# Mutating a minibinder against an MmcQ/YjbR family protein

The target, a bacterial MmcQ/YjbR family DNA-binding protein: MRANDFRRIALRMTDAIEGAHMGHPDFRVNGRIFATLHPDNKYGMVKLTPDAQQKFVRENPSSFTPENGAWGRQGCTRVQLTAVDEDTLGEAMTLAWQDAVKKRAAGRSKIKRPASPRRPSRKR

The starting binder, 64 residues long: QYFKSLEDAIKYFEELEKEESDKEVKAKIKEIIKELKSLKNQGKKTISKSAYKKMFLFMFMFGQ

The two are predicted to dock like this:
């Protein structure tokens, strides 16, 4: 598939908008980037959890590769546009979007948990 | 190139470092600044491919 196909799939995600960093397109939900196109437009990138990344890389090694070093360990994942199919990219894109949405919400699910000795401010 | 000069890129990342409170993210900004300043000290006028890639990945992973 082509860069414009990657863009189309990213923008199908709920509340997704297109932005840019360093002049290169990125795709955001609630201000968090979940996907981008690499500067040379030869591959896309998605932020996956380490577990999701491992699954996609294992099952689709021609299409998904971790970025080098600590970037890859943090979930930065290359998408080979010439190898990936639309359904598989759609699945990965959904997980990247979900992780971006989930990170925003995680703090709220802990509101009622008592603070340790620093307590009395369960609300800030 | 998105930045007009090495000096503009250095200034940009120095401002990001001042605003960043997360220690691990701050350390990554410092690594980028160090690489850019090394290029400047070598007399380079442009951002190397290596530095540009680190800046791109930083902005993707941590930028707004």
């Amino acid at each position: 598939m082509r860069a414009n196909d990657f863009r189309r799939i990213a923008l199908r995600m709920t509340d997704a908008i297109e932005g840019a960093h360093m002049g290169h397109p990125d795709f955001r939900v609630n201000g968090r980037i979940f996907a981008t196109l690499h500067p040379d437009n030869k591959y896309g990138m998605v932020k996956l959890t380490p577990d999701a990344q491992q699954k996609f890389v294992r099952e689709n090694p021609s299409s998904f590769t971790p970025e080098n070093g600590a970037w890859g360990r943090q979930g930065c994942t290359r998408v080979q546009l010439t190898a990936v199919d639309e359904d598989t990219l759609g699945e990965a894109m959904t997980l990247a979007w979900q992780d971006a949405v989930k990170k925003r919400a995680a703090g709220r699910s802990k509101i009622k948990r008592p603070a340790s000795p620093r307590r009395p401010s369960r609300k800030r | 190139q998105y930045f007009k000069s090495l000096e503009d890129a250095i200034k940009y990342f120095e401002e990001l470092e001042k605003e960043e409170s997360d220690k691990e993210v701050k350390a990554k900004i410092k690594e980028i600044i160090k690489e850019l300043k090394s290029l400047k000290n070598q007399g380079k006028k442009t951002i190397s491919k290596s530095a540009y890639k680190k800046m791109f990945l930083f902005m993707f992973m941590f930028g707004q």

The binder lays its third helix across a site running from target Met22 and His24, over strands bearing Ile33, Met45 and Lys47, to Glu67 and Trp71. All structures and binding outcomes here are computed, not measured. Each candidate is made from the incumbent, the best design so far.

## Tyrosine 52 to lysine, phenylalanine 58 to isoleucine, methionine 61 to isoleucine, glycine 63 to serine

If you tried these third-helix mutations, what would you anticipate for binding? A large predicted decline, with no reliable placement of the binder. Tyr52 had hydrogen-bonded to target His24, and Met61 had nestled against target Lys47, Trp71, Gln74 and Cys76. Disturbing either could be costly.

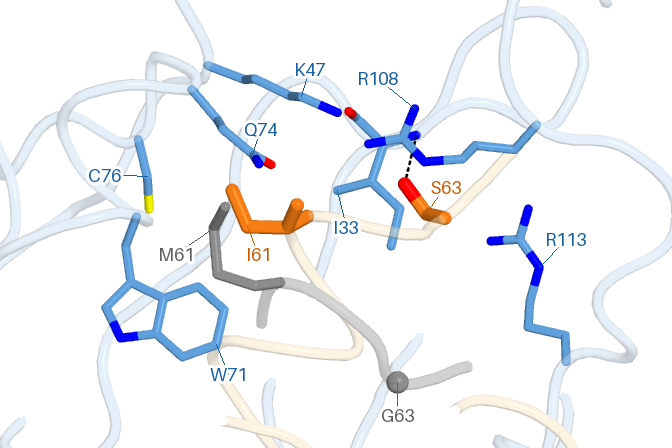
Methionine 61 to isoleucine and glycine 63 to serine near target Ile33, Lys47 and Trp71, with old side chains gray, new ones orange and target residues blue. Throughout, dashed lines are the polar contacts of just the one model drawn; the text follows the consensus of the predictions, so the two can differ.

## Phenylalanine 58 to asparagine, methionine 59 to serine, phenylalanine 60 to methionine

What does this trio do to the interaction? It loosens it greatly in the model, leaving the pose uncertain. Met59 had covered target His21 and Met22, while Phe60 sat among target Ile33, Ala35, Met45 and Val46. The helix probably gives up too much hydrophobic surface.

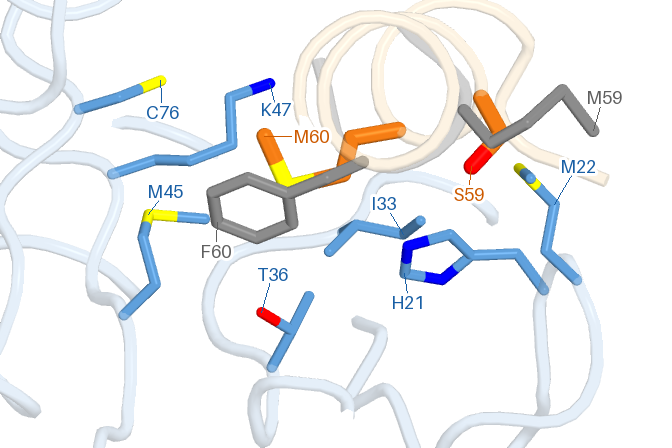
Phenylalanine 60 to methionine and methionine 59 to serine, near target His21, Met22 and Met45.

## Lysine 53 to tyrosine

Is binding lower or higher after this mutation? Higher, by prediction. On the third helix, Lys53 formed a salt bridge with target Glu67 but lay near the like-charged Arg78. Tyrosine hydrogen-bonds to target His38, Glu67 and Arg78 and rests against Pro39, plausibly adding packing while relieving repulsion. This candidate becomes the incumbent.

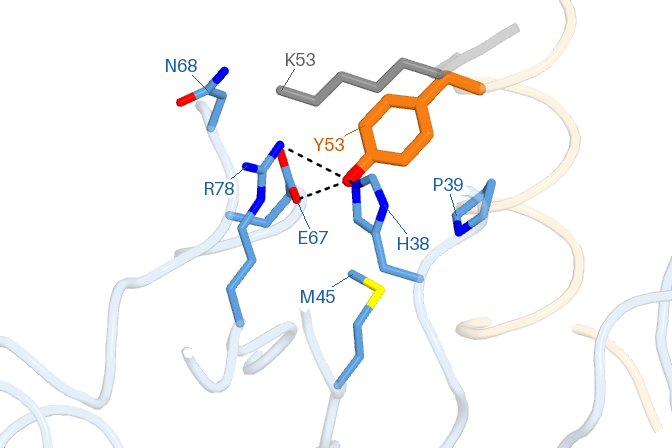
Lysine 53 to tyrosine, with target His38, Pro39, Glu67 and Arg78.

## Phenylalanine 60 to glutamine

What would you expect from glutamine here? A steep decline in predicted binding, with no dependable pose. Phe60 filled a largely nonpolar pocket on the target's strands, where an amide would probably be poorly repaid for shedding water.

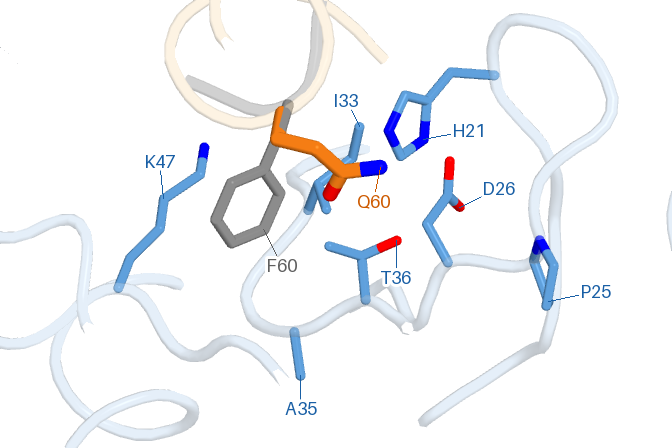
Phenylalanine 60 to glutamine, overlaid on the earlier pose near target Ile33, Ala35 and Thr36.

## Tyrosine 53 to histidine

How does this mutation affect the interaction? It loosens the modelled interaction. Histidine keeps hydrogen bonds to target His38 and Glu67, but loses the one to Arg78 along with tyrosine's packing. The larger ring's reach and surface seem to matter.

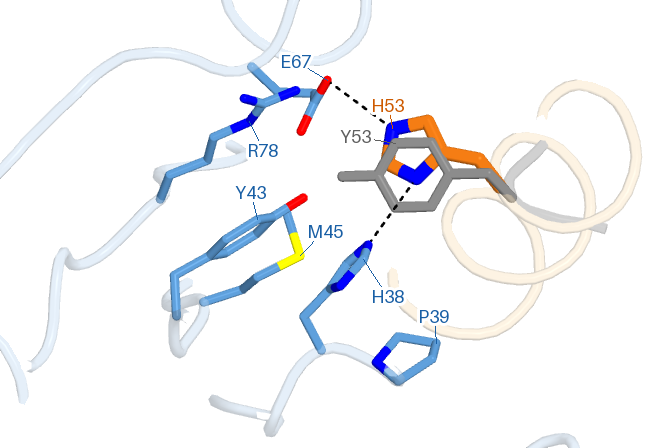
Tyrosine 53 to histidine, beside target His38, Glu67 and Arg78.

## Tyrosine 2 to arginine, phenylalanine 62 to leucine, glutamine 64 to leucine

Does binding end up lower or higher? Much lower, as computed. Arg2 abandons target Met22 and Gly23, though Leu62 still meets target Trp71 and Leu64 reaches target Ile111. The binder shifts, and Phe60 loses its backbone hydrogen bond to target Lys47. No single mutation can be blamed.

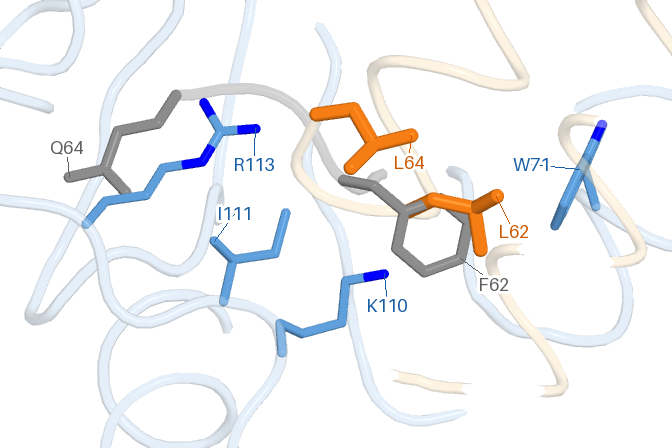
Glutamine 64 to leucine and phenylalanine 62 to leucine near target Trp71 and Ile111, with the old binder overlaid on the new pose.

## Leucine 16 to tyrosine, tyrosine 52 to arginine, glutamine 64 to serine

What outcome would you anticipate from these three? A large decline in predicted binding. Arg52 still touches target Met22 but loses tyrosine's hydrogen bonds and its packing against target His24, a plausible cause. First-helix Tyr16 only grazes the target, and Ser64's hydrogen bond to the target's Gly31 backbone does not compensate.

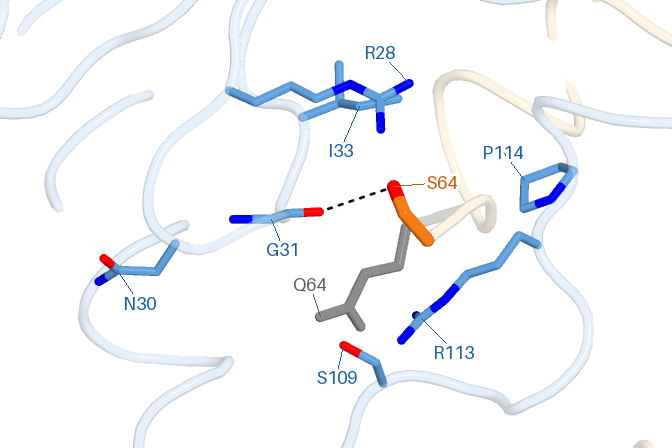
Glutamine 64 to serine, near target Arg28 and Gly31.

## Glutamate 24 to leucine, lysine 28 to leucine, tyrosine 52 to leucine, phenylalanine 58 to methionine

What happens to the interaction? It is predicted to loosen sharply, and no trustworthy pose emerges. Lys28 and Phe58 had both leaned on target Trp71, and leucine cannot supply Tyr52's hydrogen bonds. Extra hydrophobicity alone appears insufficient.

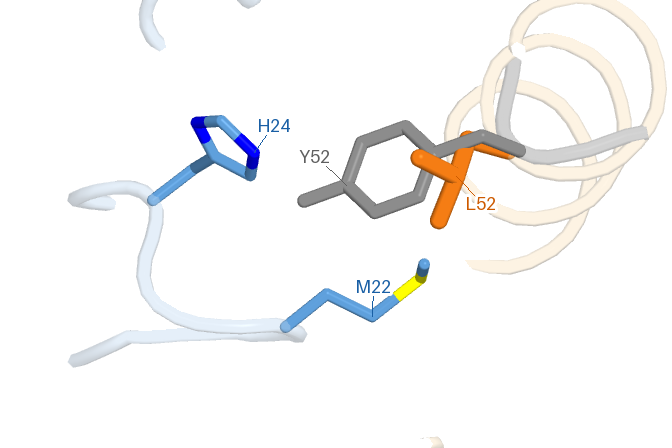
Tyrosine 52 to leucine, overlaid on the earlier pose beside target Met22 and His24.

## Lysine 28 to leucine, tyrosine 53 to aspartate, phenylalanine 60 to valine, glutamine 64 to leucine

Is binding lower or higher with this set? Far lower in the prediction, with the binder's placement unresolved. Aspartate would bring negative charge toward target Glu67, and valine probably underfills the pocket Phe60 occupied.

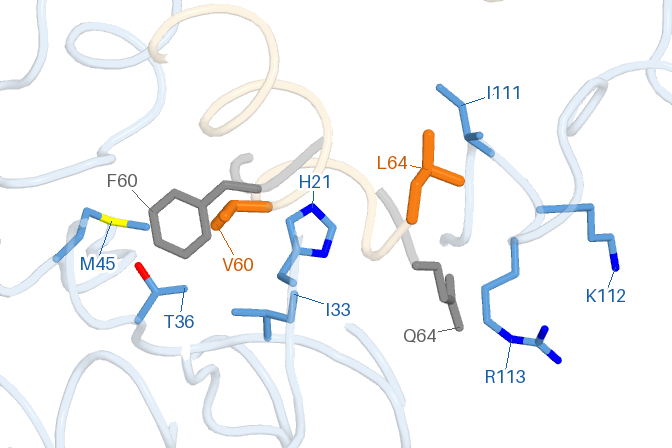
Phenylalanine 60 to valine and glutamine 64 to leucine, near target Ile33, Met45 and Ile111.

## Tyrosine 53 to asparagine, phenylalanine 56 to valine, phenylalanine 62 to serine

If you replaced these three rings, what would you expect? A large decline in modelled binding. Phe56 spanned target His21, His24, Thr36, Pro39 and Met45, whereas valine reaches only Met22 and His24. Asn53 loses tyrosine's hydrogen bonds, and Ser62 leaves target Trp71. The shorter side chains apparently cannot cover the site.

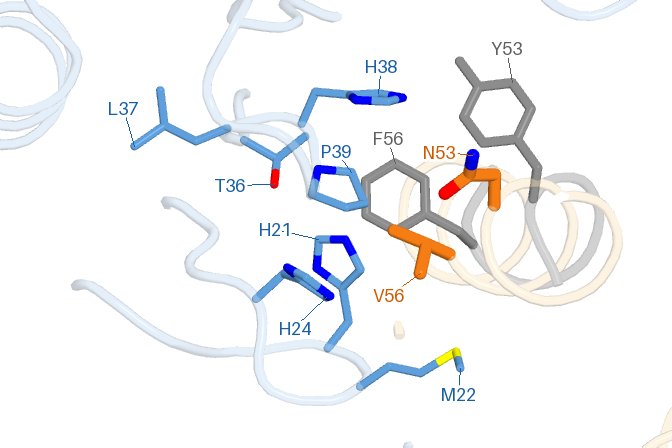
Phenylalanine 56 to valine and tyrosine 53 to asparagine, with target His24, His38 and Pro39.

## Glutamate 19 to asparagine, tyrosine 53 to tryptophan, phenylalanine 56 to serine, glutamine 64 to asparagine

What do these mutations do to the interaction? They loosen it severely in the model, which finds no convincing pose. Glu19 and Gln64 had little or no target contact, so losing Phe56's broad packing or Tyr53's hydroxyl is the likelier explanation.

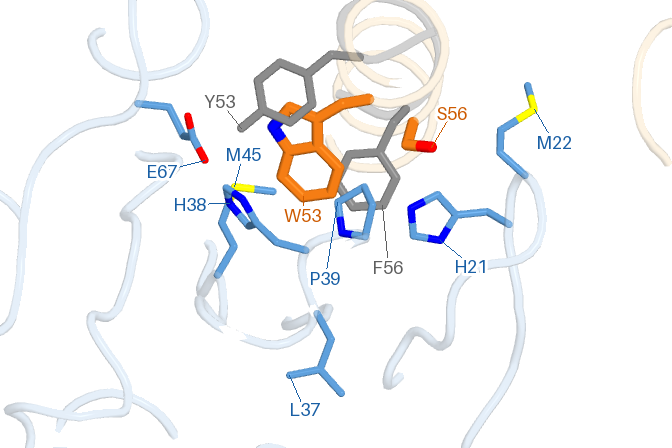
Tyrosine 53 to tryptophan and phenylalanine 56 to serine, near target His21, His38 and Glu67.

## Lysine 28 to arginine, leucine 57 to arginine, phenylalanine 60 to lysine

Is binding lower or higher afterward? Predicted binding is much lower, and the pose is in doubt. Leu57 had lain against target Glu67 and Trp71. Keeping that arrangement would put charges both there and in Phe60's nonpolar pocket, probably at considerable cost.

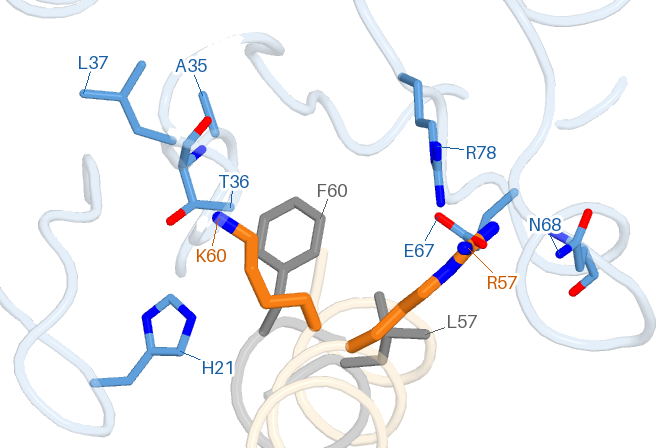
Phenylalanine 60 to lysine and leucine 57 to arginine, overlaid on the earlier pose near target Ala35, Thr36 and Glu67.

## Tyrosine 2 to proline

What would you anticipate from proline in the binder's opening loop? Essentially no change in predicted binding. Proline keeps contact with target Met22 and drops Gly23, suggesting that the aromatic ring is dispensable. The incumbent stays, with Tyr2.

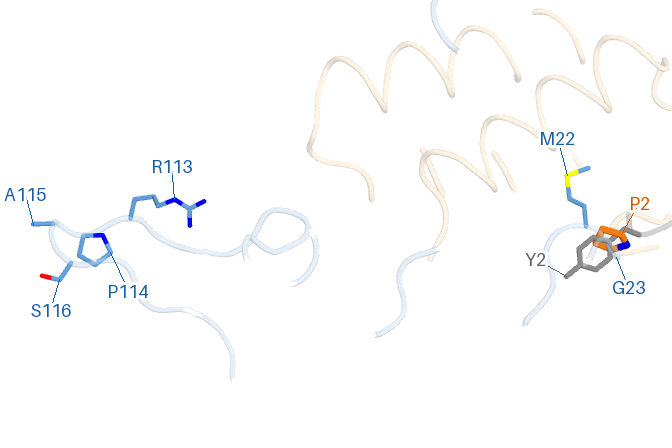
Tyrosine 2 to proline, beside target Met22 and Gly23.

## Phenylalanine 60 to methionine

What does this mutation do on its own? It greatly loosens the computed interaction, leaving no credible pose. Methionine is hydrophobic, but its flexible chain probably cannot match a flat ring between target Ile33, Met45 and Cys76.

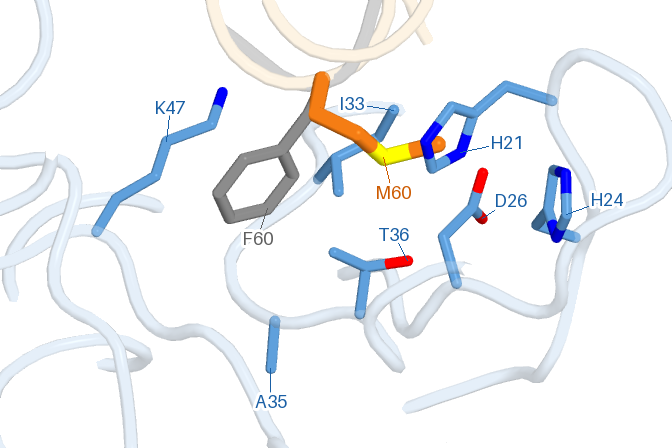
Phenylalanine 60 to methionine, overlaid on the earlier pose near target Ile33, Ala35 and Lys47.

## Tyrosine 52 to tryptophan, tyrosine 53 to phenylalanine, methionine 59 to lysine, phenylalanine 60 to leucine

Do these four leave binding lower or higher? Far lower, by prediction, without a settled pose. Both hydrogen-bonding hydroxyls disappear, a charge replaces the methionine beside target Met22, and the pocket loses its ring. Any of these could contribute.

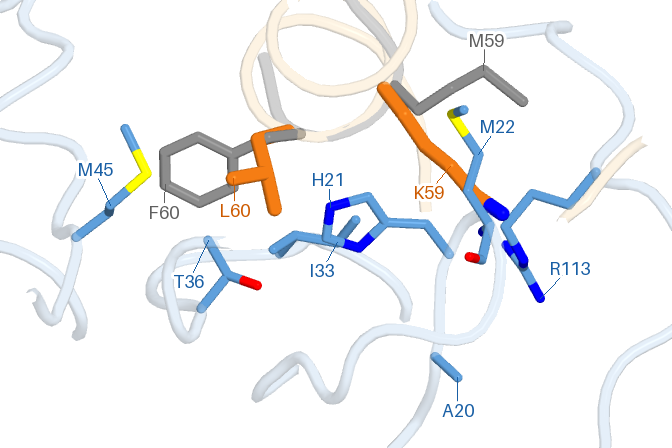
Phenylalanine 60 to leucine and methionine 59 to lysine, overlaid on the earlier pose near target His21, Met22 and Ile33.

## Phenylalanine 60 to isoleucine

If you tried isoleucine, what would you expect? A large predicted decline, with no reliable placement. Like glutamine and methionine, this branched side chain fails to replace phenylalanine, suggesting that the target's pocket selects for size and shape as well as hydrophobicity.

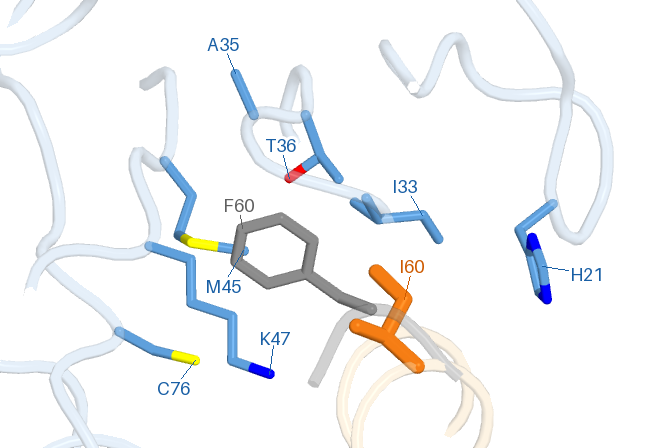
Phenylalanine 60 to isoleucine, among target Ile33, Met45 and Cys76.

## Glutamine 1 to asparagine, lysine 28 to histidine, lysine 44 to glutamate

How does the interaction respond? It tightens in the model. On the second helix, His28 keeps lysine's contact with target Trp71, adds Ala70 and hydrogen-bonds to Gln74. Binder loop positions 1 and 44 make no lasting contact, so histidine is the likeliest contributor, though it is not tested alone. All three mutations carry forward.

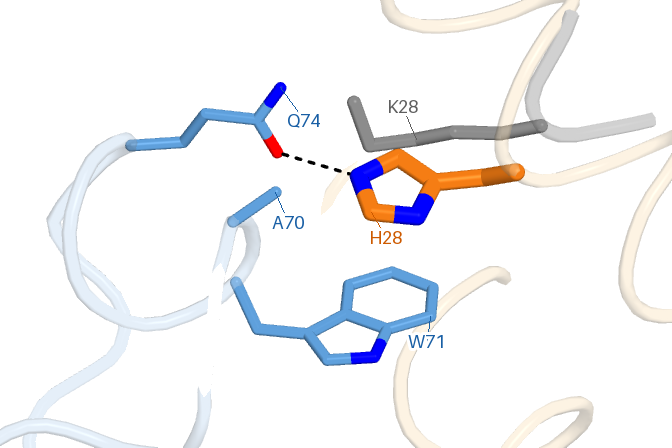
Lysine 28 to histidine, with target Ala70, Trp71 and Gln74.

## Glutamate 24 to aspartate, lysine 26 to leucine, threonine 46 to serine, methionine 59 to phenylalanine

Is binding lower or higher after these mutations? Higher, as computed. Phe59 covers target His21 and Met22 as methionine did, Asp24 loses a hydrogen bond to target Gln74, and Leu26 and Ser46 stay off the interface. These contacts do not explain the gain. Elsewhere, binder Tyr2 and Phe3 meet target Pro114, and Gln64 forms a backbone hydrogen bond with target Ile111, which may help. All four mutations are kept.

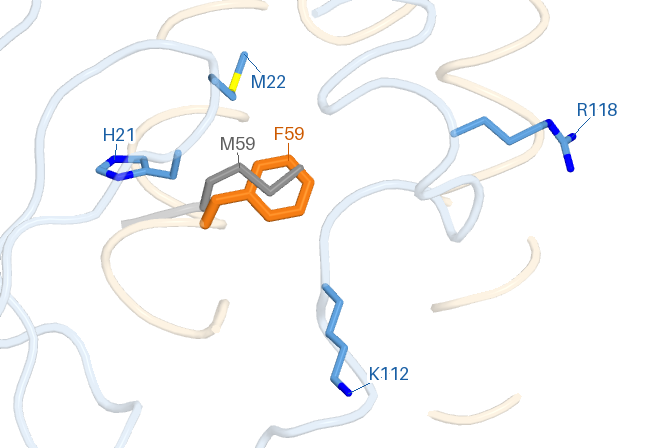
Methionine 59 to phenylalanine, beside target His21 and Met22.

## Tyrosine 52 to valine

What would you anticipate from valine here? A decline in predicted binding. Tyrosine packed against target Met22 and His24, hydrogen-bonding to both, whereas valine merely brushes Met22. Binder Phe56 gains contacts nearby, apparently too little to compensate, and Tyr52 stays.

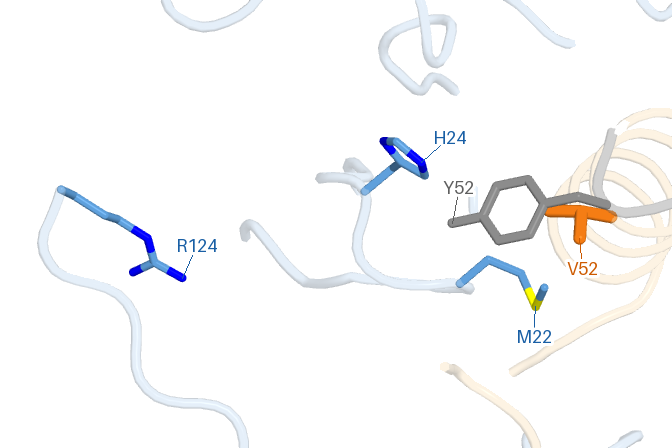
Tyrosine 52 to valine, near target Met22 and His24.

## What this target wants from a binder

The best design comes from the candidate that introduces Phe59: NYFKSLEDAIKYFEELEKEESDKDVLAHIKEIIKELKSLKNQGEKSISKSAYYKMFLFFFMFGQ

It combines Tyr53 with Asn1, His28 and Glu44, then Asp24, Leu26, Ser46 and Phe59. It is predicted to bind far better than the start, with a confidently modelled interface.

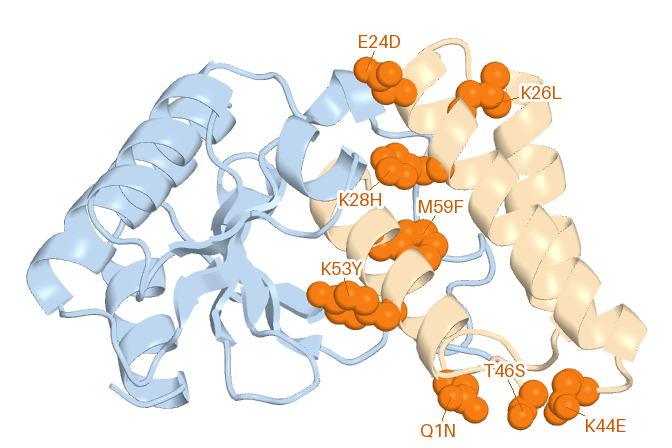
The final complex, with the target pale blue, the binder pale orange and side chains that differ from the start as orange spheres.

The predictions favor an aromatic-rich third helix. They want phenylalanine at binder position 60, in the pocket around target Ile33 and Met45, and tyrosines that both pack and hydrogen-bond: Tyr52 at target Met22 and His24, and Tyr53 at target His38 and Glu67.

Evidence from combined mutations is less direct. It supports substantial nonpolar side chains at binder positions 56 to 59, 61 and 62, covering the surface from target His21 to Trp71, and histidine at binder position 28. Binder position 2 tolerates proline.

The predictions argue against shrinking the third helix's rings, adding charge to its nonpolar face, or treating an aliphatic side chain as a substitute for Phe60.